Side-chain preferences of a minibinder against a Spirochaetota response regulatory domain

The surface covered by the binder is formed by helices and neighbouring loops, where aromatic and aliphatic side chains lie among charged ones. It belongs to a response regulatory domain-containing protein from unclassified Spirochaetota.

Target sequence: MGAGIRINSEAVREEERAVPKVLIVDDDKDLLVGQKAFLEKRGYQVETASSAGEGLKRLESFTPDLILADLMMEHYDTGFVFCKKVKDDPRMAAVPIIMQTSAPKELGFTLEAYNERARKWMKVDEILTKPVPLEDLVGKIEQHLAR

Starting binder sequence: SEELVEEILRRSPIARLIVLLFEAMFLKGGLSVEETVRRLRKFIERFRPESKDEAFEVLEELAEIFRQ

The two are predicted to dock like this:
């Protein structure tokens, strides 16, 4: 509290960061509407894409601070390929990716069982099992943005 | 062996996806090798056409490794 308060007004203004920008890529339109509305209410600027192709096109004119991506879109390997394309792009390689997926429930496994290897080899920052409670989603977003 | 699996992981992004799913289902999920193969074959049918041959090949390689 002490010394930092003397410059609080300027530090607060400079720490009053640009509106955080999120891209959500998922072919579930109800998820897109709900997550966008919830995040916008919390001050996020949100763009959505209902396919990997639309997501890549959005990235041509929108540089997000974080990406939420589905694994199982039109094709069940599409989300994985999308994430690789993002990480291969030097402009966006440092942008955190949180993957949201129903694959654990569909295939009968838990993500906790393979998280270390998945992070090493998929290069995504977090993998969450759908449905993701919206408060938990915001908490994860904030964790990865604060890094 | 773990070295054989890591060699597959370095091969391609599709190989990585199949290894990760197989290990989660078999090693951690308690499914048999055969049930893991059965479920993953159905899952791979929903892959892009250009990914399917490699995905099926990797799946059979993993099944062979873990059937020992």
């Amino acid at each position: 509290m002490g010394a930092g308060i003397r410059i609080n007004s300027e530090a607060v203004r400079e720490e009053e960061r640009a509106v955080p920008k999120v891209l959500i890529v998922d072919d579930d339109k109800d998820l897109l509407v709900g997550q966008k509305a919830f995040l916008e209410k919390r001050g996020y600027q949100v763009e959505t894409a209902s396919s990997a192709g639309e997501g890549l096109k959005r990235l041509e004119s929108f540089t997000p601070d974080l990406i939420l991506a589905d694994l199982m879109m039109e094709h069940y390997d599409t989300g994985f390929v999308f994430c690789k394309k993002v990480k291969d792009d030097p402009r966006m390689a440092a942008v955190p990716i949180i993957m949201q997926t129903s694959a654990p429930k569909e295939l009968g496994f838990t993500l906790e069982a393979y998280n270390e290897r998945a992070r090493k080899w998929m290069k995504v920052d977090e993998i969450l099992t759908k449905p993701v409670p919206l408060e938990d989603l915001v908490g994860k977003i904030e964790q990865h943005l604060a890094r | 062996s773990e070295e054989l699996v890591e060699e597959i992981l370095r091969r391609s992004p599709i190989a990585r996806l199949i290894v990760l799913l197989f290990e989660a289902m078999f090693l951690k999920g308690g499914l048999s090798v055969e049930e893991t193969v059965r479920r993953l074959r159905k899952f791979i049918e929903r892959f892009r056409p250009e990914s399917k041959d490699e995905a099926f090949e990797v799946l059979e390689e993993l099944a062979e490794i873990f059937r020992q």

The binder is a helical protein of 68 residues, so every residue numbered above 68 here belongs to the target. Its second helix lies across target F80, L107, F109 and Y114, its first meets W121, and its third helix and the following loop reach Y76 and D77. All structures are computational predictions, and each outcome is calculated from the predicted interface, not measured. Each mutant is built on, and compared with, the best design so far.

With L20D/R46W, the modelled interaction gets weaker. Binder L20, in the second helix, normally rests among target Y114, R117, A118 and M122, while R46 hydrogen-bonds to Y76. The mutant cannot be placed reliably on the target. Burying a charged aspartate is probably costly, but its effect cannot be separated from that of the tryptophan.

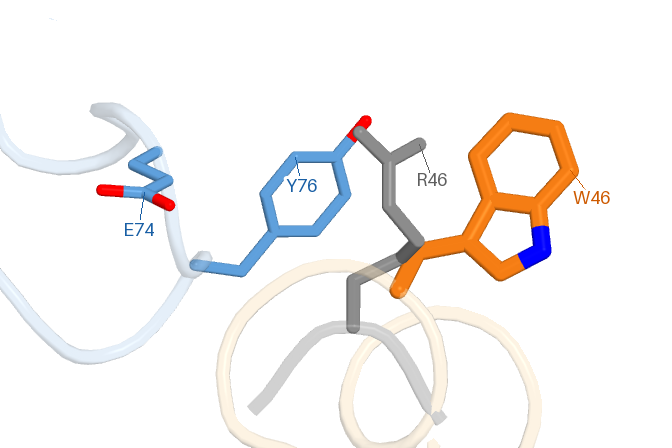
R46W is overlaid on the earlier pose near target E74 and Y76, with the old side chain gray, the new one orange and target residues blue. In every panel, a dashed line is a polar contact in that particular model; the text counts only contacts that most of the models share.

M25L/F47M/R48S leaves the modelled interaction about the same and is not kept. Leucine at binder position 25 covers target L107 and F109 as methionine does. In the loop, M47 keeps D77 but loses Y76, and S48 replaces a salt bridge to D77 with a hydrogen bond. A new salt bridge from binder E6 to R117 may offset these losses.

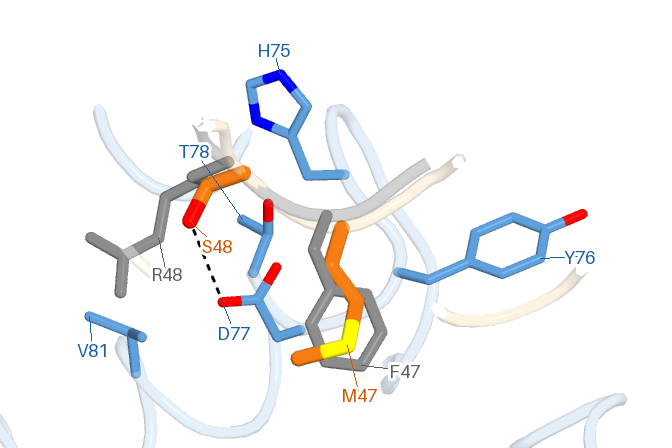
R48S and F47M are shown with target H75, Y76, D77 and V81.

The modelled interaction weakens with E2L/L40Y/F47L. Binder position 2 is peripheral, and L47 retains both partners of the phenylalanine. Tyrosine at 40, in the third helix, loses the leucine's contact with target L107, and contacts from binder R10 to W121 and K28 to A113 also disappear, suggesting a shift in how the binder sits.

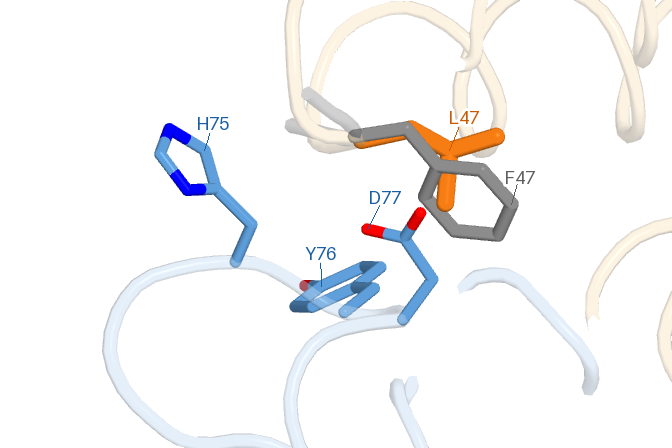
F47L is shown beside target H75, Y76 and D77.

L20Y/R48Y also gives a weaker modelled interaction, with no dependable bound arrangement. Tyrosine may be too large for the space that binder L20 fills between target Y114 and M122, and at 48 it cannot reproduce the arginine's salt bridge to D77. Either substitution could be responsible.

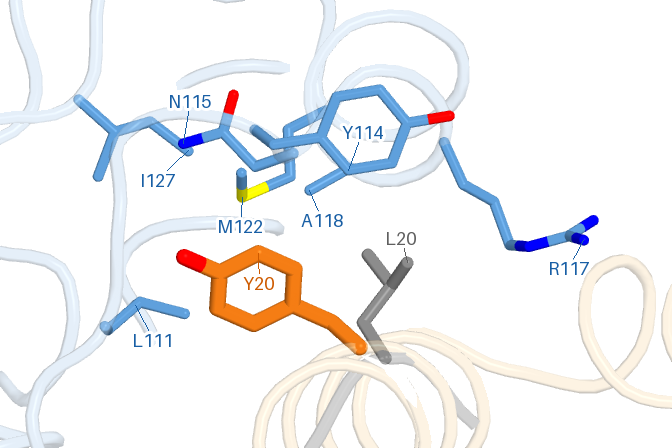
L20Y is shown among target L111, Y114, R117, A118 and M122.

For A24G/R46W, the modelled interaction is again weaker, and the new contacts are uncertain. Glycine removes the methyl group that binder A24 sets against target F109 and Y114, and it tends to destabilize helices. R46W, which removes an arginine bonded to Y76, has now appeared in two unfavorable mutants, though in neither alone.

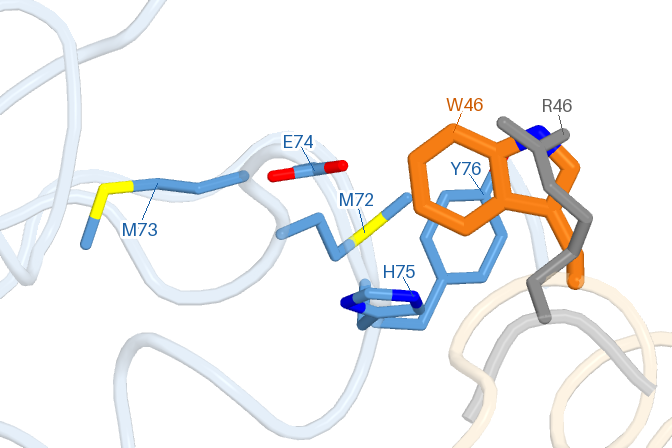
R46W is overlaid on the earlier pose beside target M72 through Y76.

A24M/K28F/F43N makes the modelled interaction much weaker. In the starting design, binder A24 meets target F109 and Y114, K28 touches A113, and F43 lies against M72, Y76 and L107. No reliable complex emerges for the mutant, so crowding at 24 and the loss of aromatic surface at 43 remain only plausible explanations.

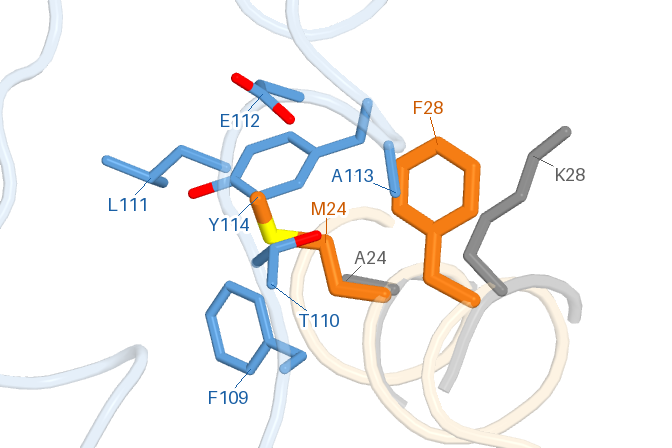
A24M and K28F are overlaid on the earlier pose near target F109, A113 and Y114.

With R46K/F47M, the modelled interaction gets stronger, and this mutant replaces the start as the best design so far. Binder K46 keeps the backbone hydrogen bond and packing with target Y76 while giving up the arginine's additional hydrogen bond, and M47 retains only D77. These local losses do not explain the gain. It may arise elsewhere, since binder E6 gains a salt bridge to R117, and L20 gains contact with W121 and a backbone hydrogen bond to Y114.

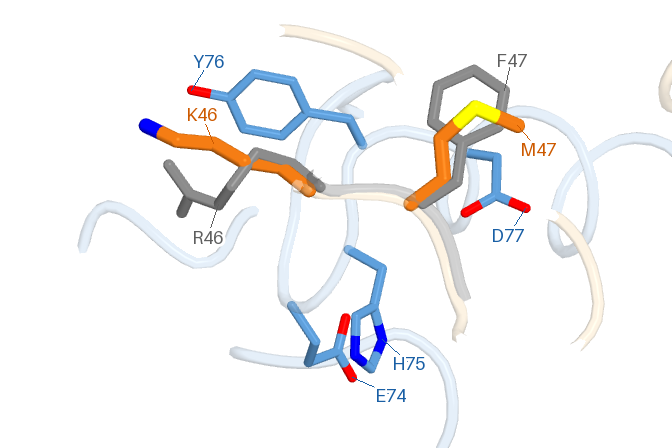
R46K and F47M are shown with target E74 through D77.

E2R/P13V strengthens the modelled interaction further, and both substitutions are carried forward. Binder position 2 makes no lasting target contact before or after. Valine at 13 meets target F80 and K84 just as proline does, while L20 picks up F80 and R117 and loses its hydrogen bond to Y114. Replacing proline may let the second helix settle differently, although the two substitutions are not tested apart.

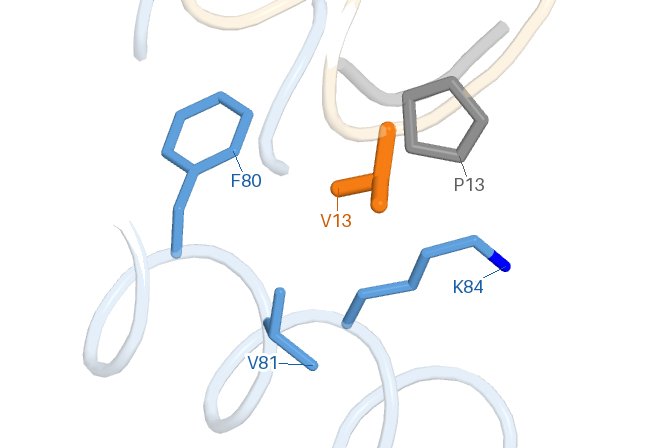
P13V is shown against target F80, V81 and K84.

The modelled interaction becomes much weaker with V13I/M47N. Binder I13 keeps target F80 but loses K84, and N47 leaves D77 to graze M72, Y76 and E106. Binder L17 also loses D77, and F43 loses Y76. The spread of these changes suggests that the binder has moved into a poorer fit.

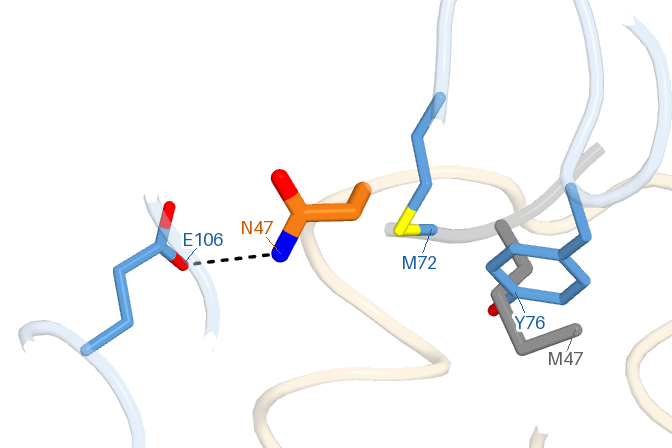
M47N is shown near target M72, Y76 and E106, with the old binder overlaid on the new pose.

E6Y/M47K likewise weakens the modelled interaction greatly. Tyrosine at binder position 6 forfeits the salt bridge to target R117, and K47 abandons D77 to pair with E106. That new salt bridge comes alongside lost contacts from R10 to W121, V13 to K84 and F43 to Y76, so it may draw the binder away from a better position.

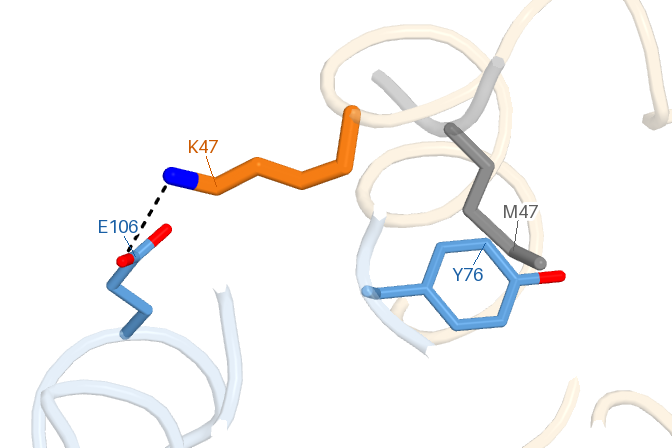
M47K is shown with target Y76 and E106, with the old binder overlaid on the new pose.

L17Q/L21N/R48S yields a stronger modelled interaction and becomes the best design so far. Binder Q17 preserves the leucine's packing against target D77 and F80 and adds a hydrogen bond to the backbone of Y76. N21 only brushes L107 and F109, which leucine covers, and S48 again trades the salt bridge to D77 for a hydrogen bond. Glutamine seems suited to a site where an aromatic ring adjoins available backbone, but its share of the gain is not isolated.

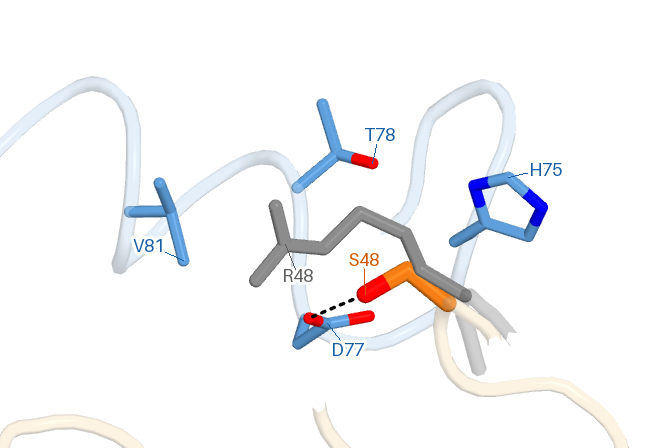
R48S is shown with target H75, D77, T78 and V81.

With Q17F/K46R, the modelled interaction gets much weaker. Arginine at binder position 46 makes the same contacts as lysine here, which points toward position 17. Phenylalanine there touches target Y76, D77 and F80 but cannot donate the glutamine's hydrogen bond, and its bulky ring may fit poorly beside the charged D77.

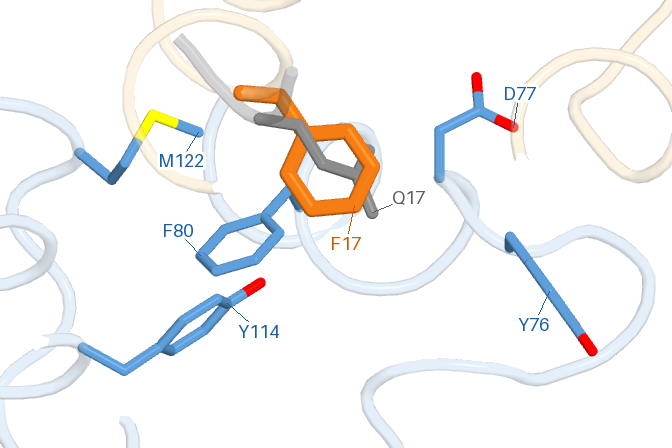
Q17F is shown among target Y76, D77, F80, Y114 and M122.

The modelled interaction strengthens with L9M/S51H, and the pair is kept. Binder M9, in the first helix, still lies against target W121, and H51, in the fourth, hydrogen-bonds to D77 as serine does. With these partners unchanged, the gain may reflect a closer overall fit: binder E6 now meets W121, L20 reaches L111, and N21 settles against L107.

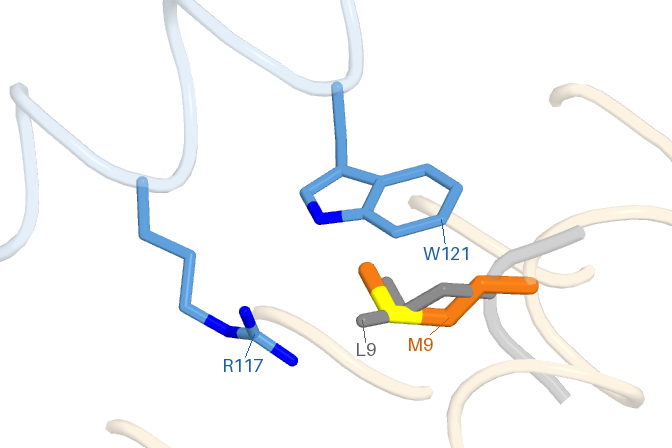
L9M is shown beside target R117 and W121.

E6I/F43K produces a much weaker modelled interaction, and the binder has no trustworthy placement. The substitutions replace binder E6, which touches target W121, and the ring of F43, which sits among Y76, P104 and L107. Lysine probably suits that largely nonpolar patch poorly, in keeping with the earlier mutant containing F43N, although neither changes position 43 alone.

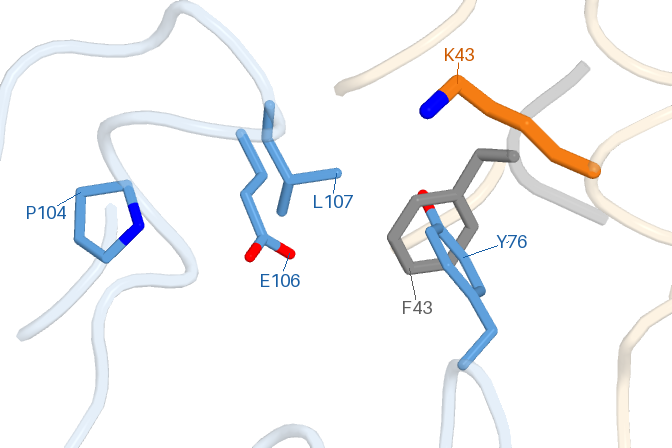
F43K is shown with target Y76, P104, E106 and L107.

For N21R/E23L/K46M, the modelled interaction is far weaker, again without a well-defined complex. In the best design so far, binder E23 hydrogen-bonds to target Y114 and forms a salt bridge with R117, while K46 pairs with E106. Neither nonpolar replacement can make these bonds, and arginine at 21 would bring a long, charged side chain toward L107. All three may contribute.

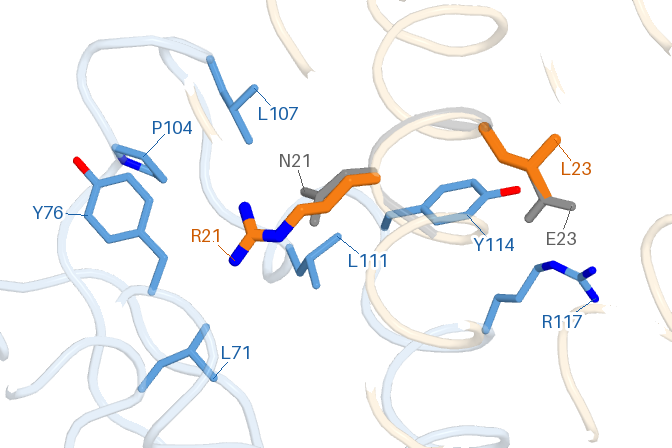
N21R and E23L are overlaid on the earlier pose near target L107, Y114 and R117.

V13L/I14D/L40V weakens the modelled interaction sharply. Binder L13 keeps all the valine's partners, and V40 loses only a marginal contact with target L107. The likeliest cause is D14, which places a negative charge next to target D77, where isoleucine provides uncharged packing. Contacts from binder L20 to L111, N21 to L107 and K42 to E106 are also lost.

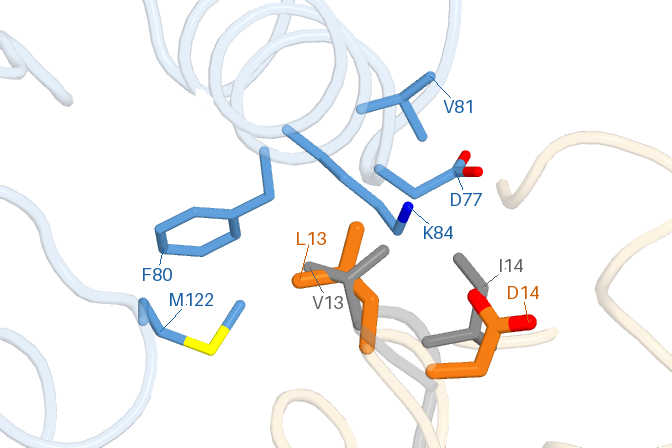
V13L and I14D are shown with target D77, F80, V81, K84 and M122.

The best design overall carries E2R/L9M/P13V/L17Q/L21N/R46K/F47M/R48S/S51H. Its modelled interaction is much stronger than that of the starting design, and its interface is predicted with confidence.

Final binder sequence: SRELVEEIMRRSVIARQIVLNFEAMFLKGGLSVEETVRRLRKFIEKMSPEHKDEAFEVLEELAEIFRQ

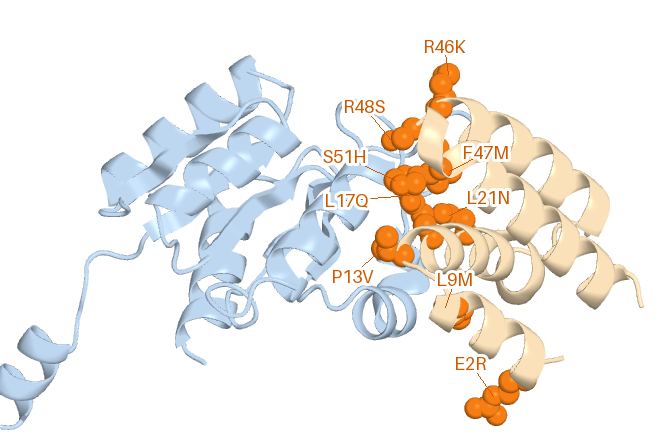
The whole final complex is shown with the target pale blue, the binder pale orange and side chains that differ from the start as orange spheres.

Although inferred from combined substitutions, the preferences of this target form a pattern. The predictions favor a binder whose second helix carries the interface with modestly sized nonpolar side chains: valine at 13 against target F80, leucine at 20 between Y114 and M122, and alanine at 24 against F109. Around these, they favor an aromatic ring at 43 for Y76 and L107, and methionine at 9 for W121.

The favored polar residues have specific partners: glutamine at 17 for the backbone of target Y76, glutamate at 23 for Y114 and R117, and lysine at 46 for E106. Target D77 is best served in the models by methionine packing from 47 and hydrogen-bond donors at 48 and 51. The predictions argue against an acid at 14, charge or extra bulk at 20, glycine or a long side chain at 24, phenylalanine at 17, tryptophan at 46, and asparagine or lysine at 43 or 47.